The starting design is a 123-residue nanobody that sits with all three CDRs against a glutaredoxin-like protein from Sauria, across several strands and the neighbouring loops and helix. All structures and binding effects described here are computed predictions, not laboratory measurements.

Target sequence: MTENRTMIFCFLSRTVQLASASSLLGRLLCSASTNKPVLTLFTKVKKPCPLCDEAKEALEPYKRRFILQEVDITLPENSAWYHKYKYDIPVFHLNGRFLMKHQVDIQKFEDQLTKLEMHNDGNH

Starting nanobody: QVQLVESGGGLVQAGGSLRLSCAASESLSSFLAMGWFRQAPGPEREFVATIFLLTGSTYYRNSVKGRFTISRDNAKNTVYLQMNNMKPEDTAVYYCAASTGGDVTRPDGYDYWGQGTQVTVSS

Co-folded model of the target and the binder:
């Protein structure tokens, strides 16, 4: 289980280095992990979204390999995203680039995730 | 209308530190991510670091990982690049950029750019 190693490192780092710092900063450092892929999900949080729920379930086996960034397009600060995606949610971007919408394409997601994970010294 | 203004560049000795700032004319919540690129003599801007503005997740070029730290202050609409243990190969013009979508490690993934600030590392 790779999950346990990540949680152990986060706790040890938090207790040793950031005891006086905000718990939010400590959690961002532990959960954000440098260079871990970011999956952005554009959604509506306040309303039922069965497709969004199905998407999160489909992505659950991969949750340790990416950071989920949820964007509620109905919030006033996200109005540009509302106008862009209001008929298309859920919409997914991976490391900023549009990837898929409506339903999760697991094969496409895993292929792109693997490519990002293999991109260590070859990032040009 | 989006404007990005870099500051904090200058001359620094090898092994020294500099902190770059990038002030945005809008709330940082207008962007998906903000990042830093640099250009040494040559035509291409090289990816340095990016921060995803809702989660605080960061992404670094491998050669600067552990030495550079990107951060933000939402109240000031500002993103920072703390550069420690600087080396002569870090000498470049540093550009701040903001993205509303696109590959955050590539220049064409960014919609708005600053004018750049010179960073020179002497040995």
């Amino acid at each position: 289980m790779t999950e346990n190693r990540t949680m152990i490192f986060c706790f040890l780092s938090r207790t040793v280095q950031l005891a006086s710092a905000s718990s939010l900063l400590g959690r961002l450092l532990c959960s954000a992990s440098t260079n871990k892929p970011v999956l952005t999900l554009f959604t509506k949080v306040k309303k039922p979204c069965p497709l969004c729920d199905e998407a999160k379930e489909a992505l659950e086996p991969y949750k340790r390999r990416f950071i989920l960034q949820e964007v509620d397009i109905t919030l006033p600060e996200n109005s540009a995203w509302y106008h862009k995606y209001k008929y298309d949610i859920p919409v997914f971007h991976l490391n900023g680039r549009f990837l898929m919408k409506h339903q999760v394409d697991i094969q496409k997601f895993e292929d792109q995730l693997t490519k990002l994970e293999m991109h260590n010294d070859g990032n040009h | 209308q989006v404007q990005l203004v870099e500051s904090g560049g200058g001359l620094v000795q090898a092994g020294g530190s500099l902190r770059l700032s990038c002030a945005a004319s809008e709330s940082l919540s207008s962007f998906l991510a903000m990042g830093w690129f640099r250009q040494a003599p040559g035509p291409e801007r090289e990816f340095v670091a990016t921060i995803f503005l809702l989660t605080g997740s960061t992404y670094y070029r491998n050669s600067v990982k552990g030495r550079f730290t990107i951060s933000r202050d939402n109240a000031k609409n500002t993103v920072y690049l703390q550069m420690n243990n600087m080396k002569p190969e870090d000498t470049a013009v540093y550009y701040c950029a903001a993205s509303t979508g696109g590959d955050v490690t590539r220049p064409d993934g960014y919609d708005y750019w600053g004018q750049g600030t010179q960073v020179t590392v002497s040995s």

Residues are numbered sequentially along each chain, not by an antibody scheme. In CDR1, Leu32 rests against the target's Thr40, Trp81 and Gly96. In CDR2, Phe52, Leu54 and Thr55 cover the target's strands, while binder residues 58 to 60 run alongside its Asn35 loop. In CDR3, Gly102 and Val104 pair backbone to backbone with the target's Gly96 and Asn95, and Asp103 forms a salt bridge with its Arg97. Each step mutates the working design, meaning the best so far, which is initially this nanobody.

Step 1 changes leucine 54 to proline in CDR2, and the variant comes out far behind in the prediction. Leucine lies against the target's Gln69 and Val71, whereas the proline variant cannot be placed reliably. Proline probably costs both nonpolar reach and backbone freedom.

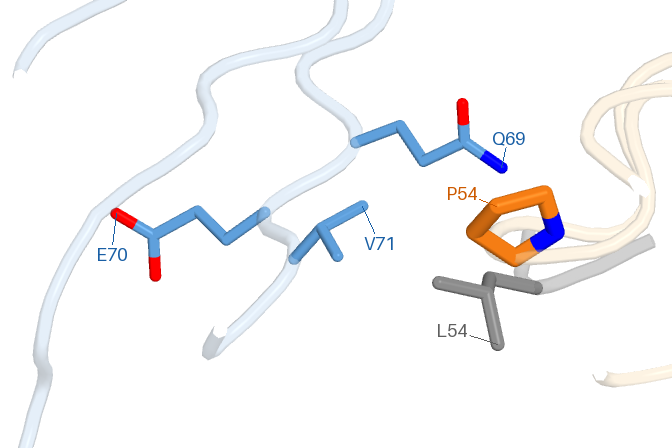
Leucine 54 to proline, overlaid on the earlier pose near Gln69 and Val71, with the old side chain gray, the new one orange and target residues blue. Each close-up shows one of several predicted models, with close polar atoms joined by dashes; the text goes by what most predictions agree on, which may be fewer bonds.

Step 2, phenylalanine 52 to tryptophan in CDR2, is expected to give a much weaker binder. The phenyl ring contacts the target's Val38 and Asn95, and with tryptophan no dependable binding arrangement emerges. The larger indole may not fit between that strand and loop.

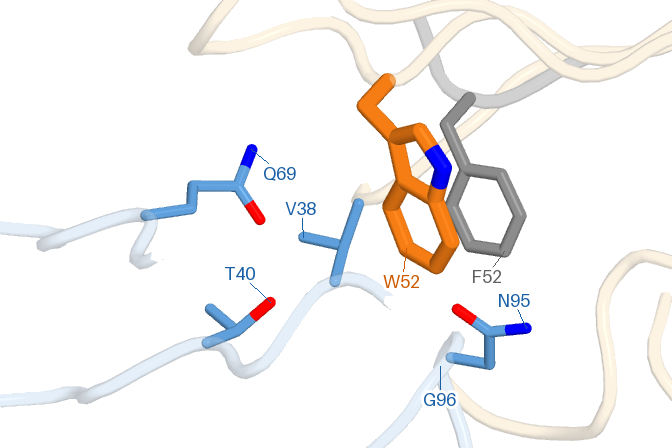
Phenylalanine 52 to tryptophan, with the target's Val38, Thr40 and Asn95.

Step 3 combines leucine 32 to methionine in CDR1 with threonine 58 to serine in CDR2, and scores far below the working design. Leu32 fits against the target's Thr40, Trp81 and Gly96, and Thr58 shares a backbone hydrogen bond with its Asn35. Although both mutations are conservative, the variant's placement is uncertain, and neither can be blamed alone.

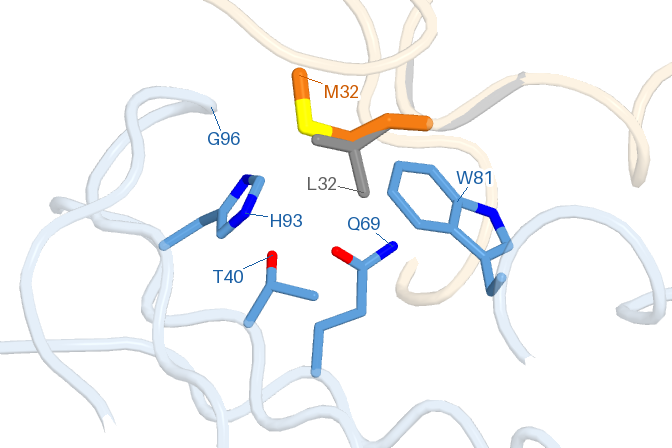
Leucine 32 to methionine, overlaid on the earlier pose beside the target's Thr40, Trp81 and Gly96.

In step 4, phenylalanine 52 to histidine comes out far behind in the prediction. The packing against the target's Val38 and Asn95 gives way to an unreliable model. Histidine is smaller and more polar than phenylalanine, so this result and the tryptophan one suggest a site sensitive to ring size and polarity.

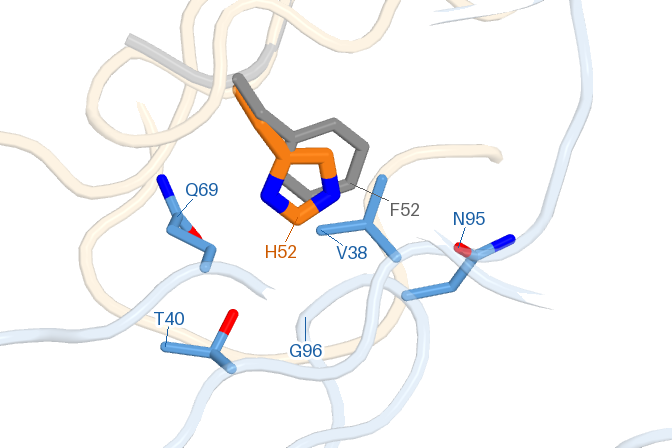
Phenylalanine 52 to histidine, overlaid on the earlier pose near the target's Val38 and Asn95.

Step 5 takes glycine 102 to lysine in CDR3, and the result is expected to be a much weaker binder. Glycine bonds to the backbone of the target's Gly96, while the lysine variant finds no convincing fit. Such a close approach may leave little room for a side chain.

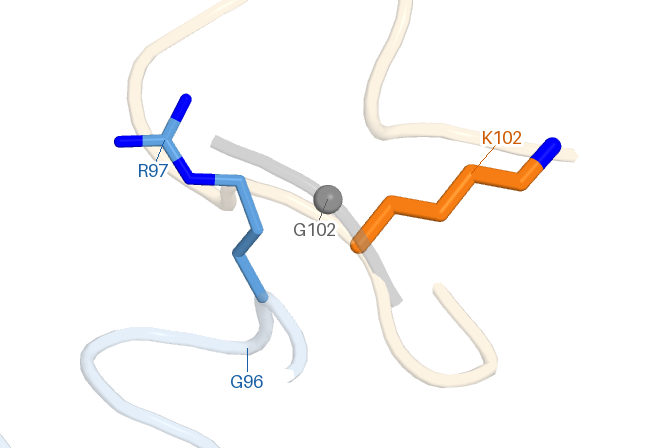
Glycine 102 to lysine, beside the target's Gly96 and Arg97.

Step 6 changes threonine 55 to glycine in CDR2, and scores far above the working design. Threonine leans on the target's Ile67 and Gln69; glycine only grazes Gln69, and the binder's Leu54 loses its contact with that residue. In exchange, the binder's Ser29 gains hydrogen bonds to the target's Trp81 and Glu77 backbone, and Leu32 reaches the target's His93. Removing a branched side chain may let the nanobody settle more closely on its CDR1 side. Gly55 is carried forward.

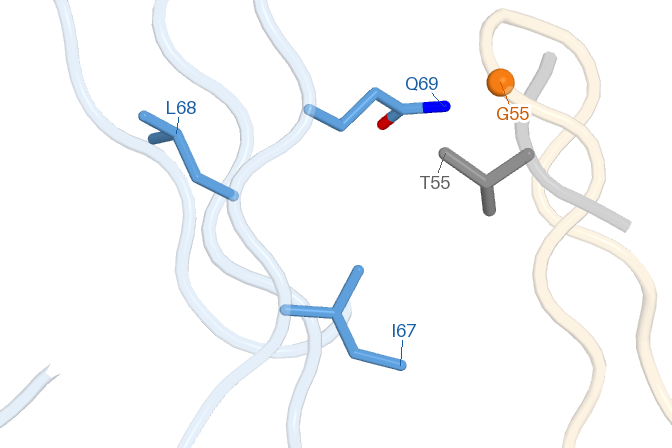
Threonine 55 to glycine, with the target's Ile67, Leu68 and Gln69.

With step 7, threonine 100 to alanine in CDR3, the variant comes out behind the new working design in the prediction. The Thr100 backbone hydrogen-bonds to the target's helical Lys84. Alanine only brushes that residue and the target's Trp81, and the nanobody shifts. Since the lost bond uses the backbone, threonine's side chain may help by holding the loop in shape.

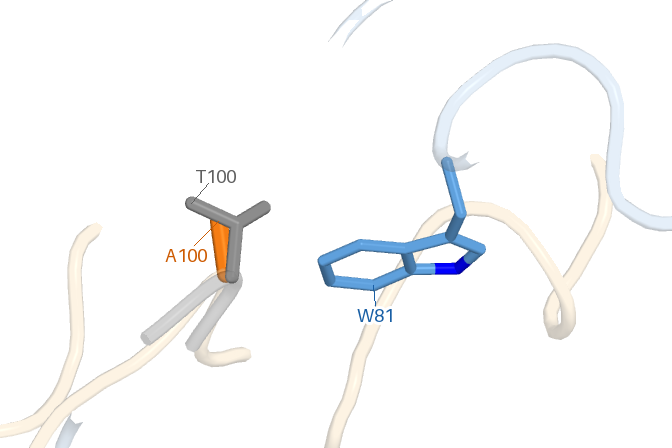
Threonine 100 to alanine, near the target's Trp81.

Step 8, glycine 102 to tryptophan, scores far below the working design. Gly102 now pairs with the backbones of both Gly96 and Arg97 on the target, and the tryptophan variant has no trustworthy placement. An uncharged replacement faring like lysine points to crowding or backbone geometry more than charge.

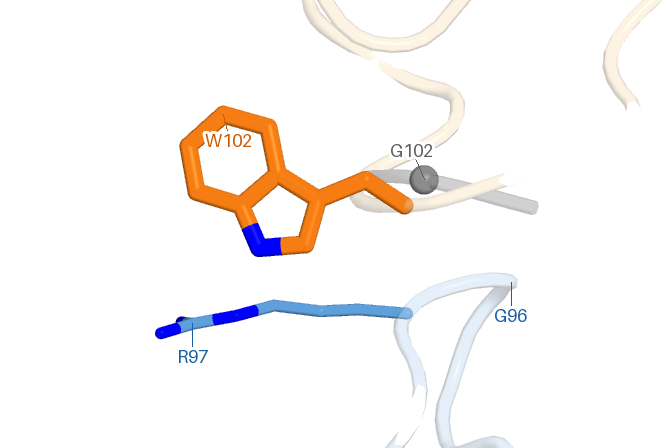
Glycine 102 to tryptophan, overlaid on the earlier pose at the target's Gly96 and Arg97.

Step 9 mutates glycine 102 to leucine, and a much weaker binder is expected. The backbone pairing with the target's Gly96 and Arg97 is again replaced by an uncertain model. Even a medium-sized nonpolar side chain seems too much here.

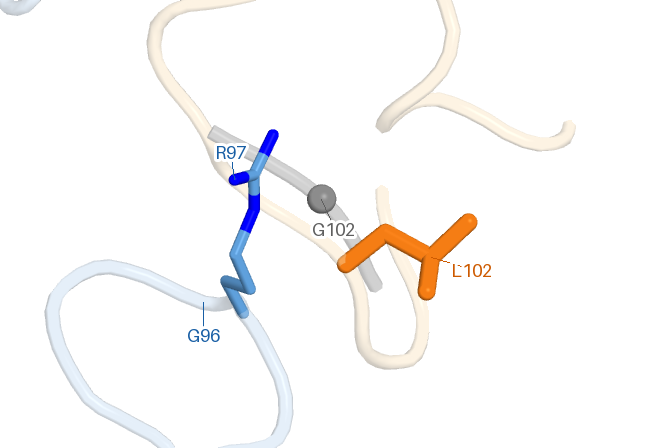
Glycine 102 to leucine, next to the target's Gly96 and Arg97.

In step 10, tyrosine 59 to glutamate in CDR2 falls far behind in the prediction. Tyrosine lies against the target's Asn35, but the glutamate variant cannot be positioned with confidence. A flexible, charged side chain is probably a poor substitute for a flat ring along this loop.

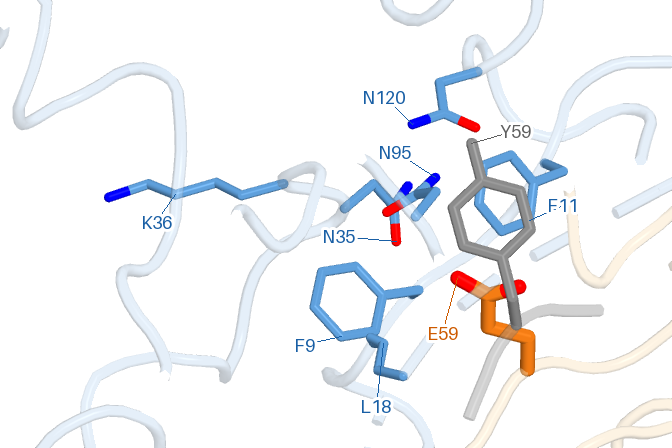
Tyrosine 59 to glutamate, with target residues including Asn35, Lys36 and Asn95.

Step 11 turns leucine 54 to threonine and scores below the working design. Leucine by now contacts the target's Phe42, Val71 and Trp81; threonine keeps Val71 and hydrogen-bonds to the target's Gln69. The nanobody shifts, and its Ser57 and Tyr59 gain contacts with the target's Val38, Lys36 and Asn120. Meanwhile its Ser29 loses the bond to the target's Trp81, and its Leu32 leaves the target's Phe42 and His93. The new contacts apparently do not repay the lost nonpolar packing.

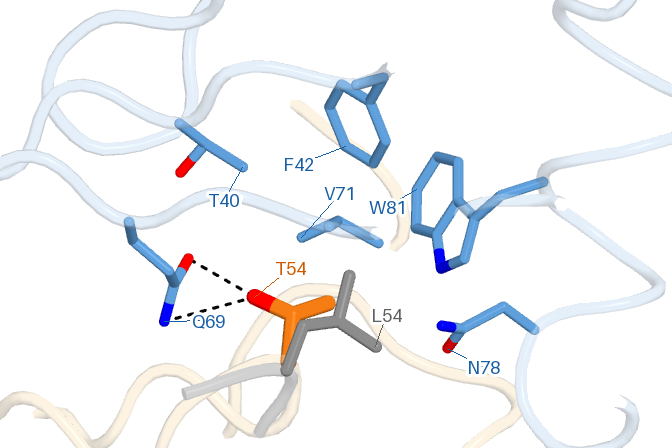
Leucine 54 to threonine, among the target's Phe42, Gln69, Val71 and Trp81.

Step 12, glycine 56 to lysine in CDR2, comes out ahead in the prediction. Both residues have only a glancing contact with the target's Gln69, so local contacts do not explain the gain. The effect may be indirect, as the binder's Tyr59 now lies against the target's Lys36 and Asn95 and hydrogen-bonds to the Lys36 backbone. Lys56 joins Gly55 in the working design.

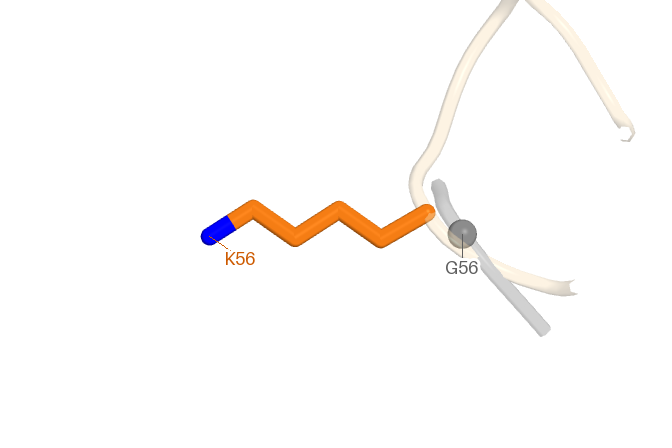
Glycine 56 to lysine, with no target residue close enough to be drawn.

Step 13 changes leucine 32 to threonine, which is expected to make a much weaker binder. Leucine spans the target's Trp81, His93 and Gly96, and no reliable complex emerges with threonine. The shorter, more polar side chain probably cannot fill the space beside these rings.

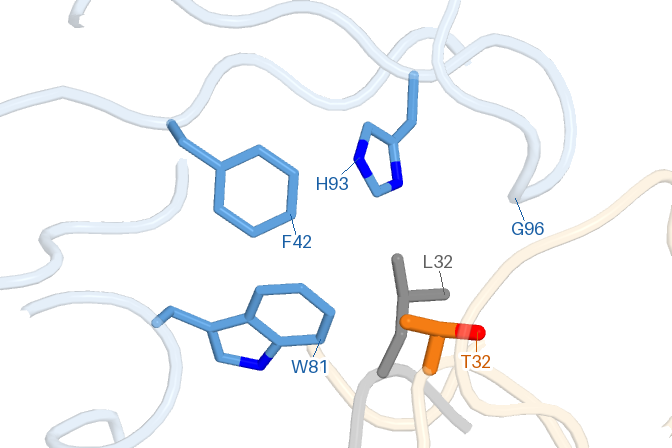
Leucine 32 to threonine, with the target's Phe42, Trp81, His93 and Gly96.

Step 14 pairs serine 30 to asparagine in CDR1 with tyrosine 59 to histidine, and scores above the working design. Position 30 skims the target's Ala80 and Trp81 before and after. His59 keeps tyrosine's contact with the target's Asn35 and its bond to the Lys36 backbone, but gives up packing and a hydrogen bond with the target's Asn95. These contacts do not account for the gain, and neither mutation is tested alone. Both are kept.

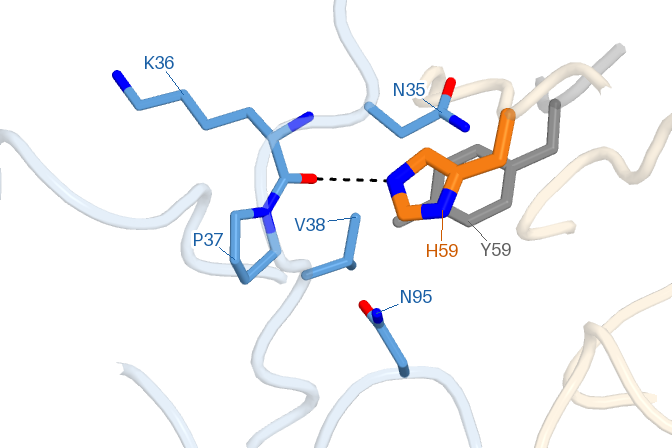
Tyrosine 59 to histidine, alongside the target's Asn35, Lys36 and Asn95.

In step 15, leucine 32 to asparagine and phenylalanine 52 to tyrosine together come out far behind in the prediction. Leu32 contacts the target's Phe42, Trp81, His93 and Gly96, and Phe52 its Val38 and Asn95; the double variant has no well-defined placement. Both mutations add polar groups at packing positions, a plausible cost, though their effects cannot be separated.

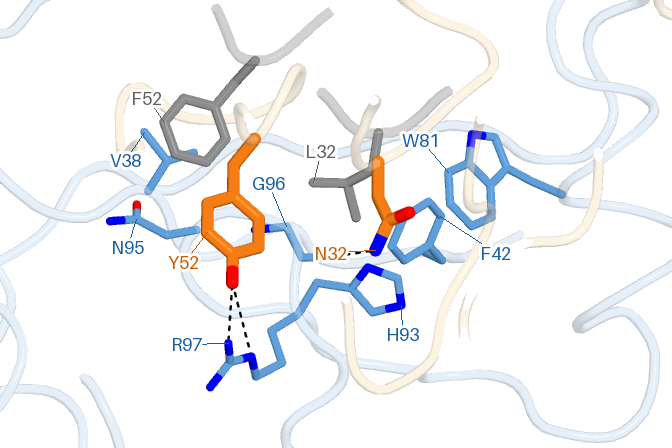
Leucine 32 to asparagine and phenylalanine 52 to tyrosine, with the target's Val38, Phe42, Trp81 and Asn95.

Step 16 combines lysine 56 to leucine with aspartate 103 to histidine in CDR3, and scores far below the working design. Lys56 hardly reaches the target's Gln69, and Asp103 now only skirts its Asn95, Gly96 and Arg97. Such light contacts do not explain why the variant cannot be placed reliably. Losing either charge, or altering a loop's shape, could be responsible.

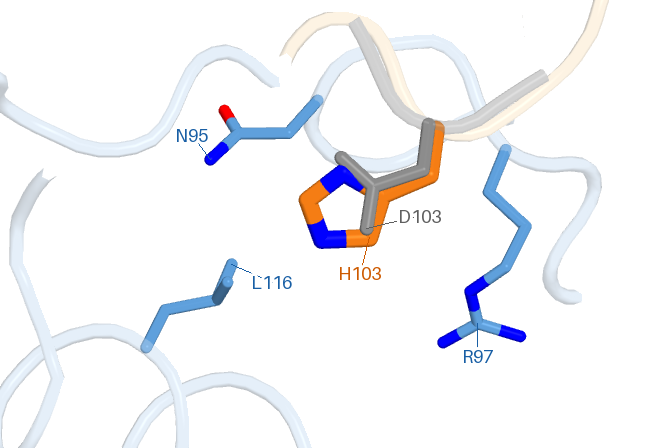
Aspartate 103 to histidine, overlaid on the earlier pose near the target's Asn95, Arg97 and Leu116.

Step 17 repeats glycine 102 to leucine on the updated working design, and the variant is expected to be a much weaker binder. Glycine still pairs with the target's Gly96 and Arg97, and leucine again leaves the binding arrangement unresolved. The intervening mutations do not appear to have made room for it.

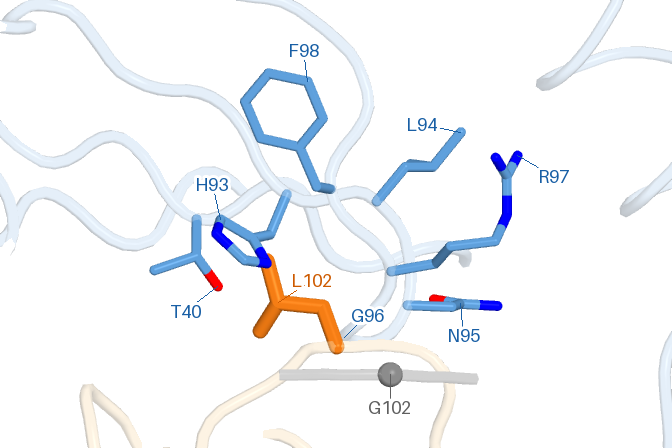
Glycine 102 to leucine, overlaid on the earlier pose beside the target's Asn95, Gly96 and Arg97.

The best design overall is the one from step 14, carrying serine 30 to asparagine, threonine 55 to glycine, glycine 56 to lysine and tyrosine 59 to histidine. It comes out far ahead of the starting nanobody in the prediction, and its interface is modelled with confidence.

Final nanobody: QVQLVESGGGLVQAGGSLRLSCAASESLSNFLAMGWFRQAPGPEREFVATIFLLGKSTHYRNSVKGRFTISRDNAKNTVYLQMNNMKPEDTAVYYCAASTGGDVTRPDGYDYWGQGTQVTVSS

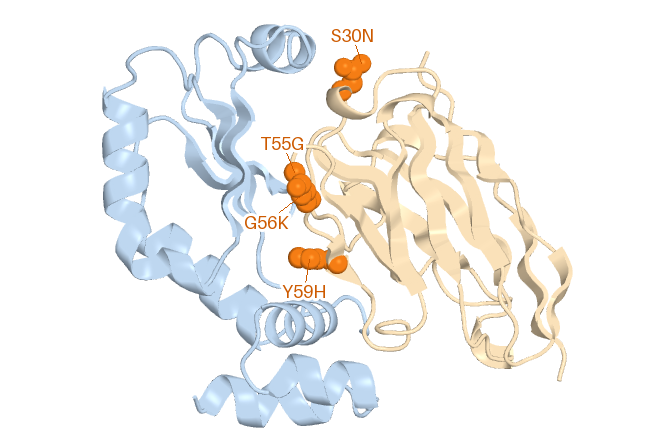
The final complex, with the target pale blue, the binder pale orange and the side chains that differ from the start as orange spheres.

Against this target, the predictions favor a nonpolar centre flanked by hydrogen bonds involving backbone atoms. The binder's Leu32 and Leu54 cover the target's Phe42, Val71, Trp81 and His93, and its Phe52 covers the target's Val38 and Asn95. In CDR3, Gly102 and Val104 pair with the target's backbone from Asn95 to Arg97, and Thr100 bonds to its Lys84. At the edges, the binder's Ser29 meets the target's Glu77 and Trp81, while binder residues His59, Tyr60 and Lys65 hold the target's stretch from Ser33 to Lys36.

In CDR2 the predictions prefer glycine at 55, lysine over glycine at 56, and a ring able to hydrogen-bond, rather than glutamate, at 59. They disfavor shorter or polar replacements for the binder's Leu32 and Leu54, other rings at 52, alanine at 100, and every side chain tried in place of Gly102.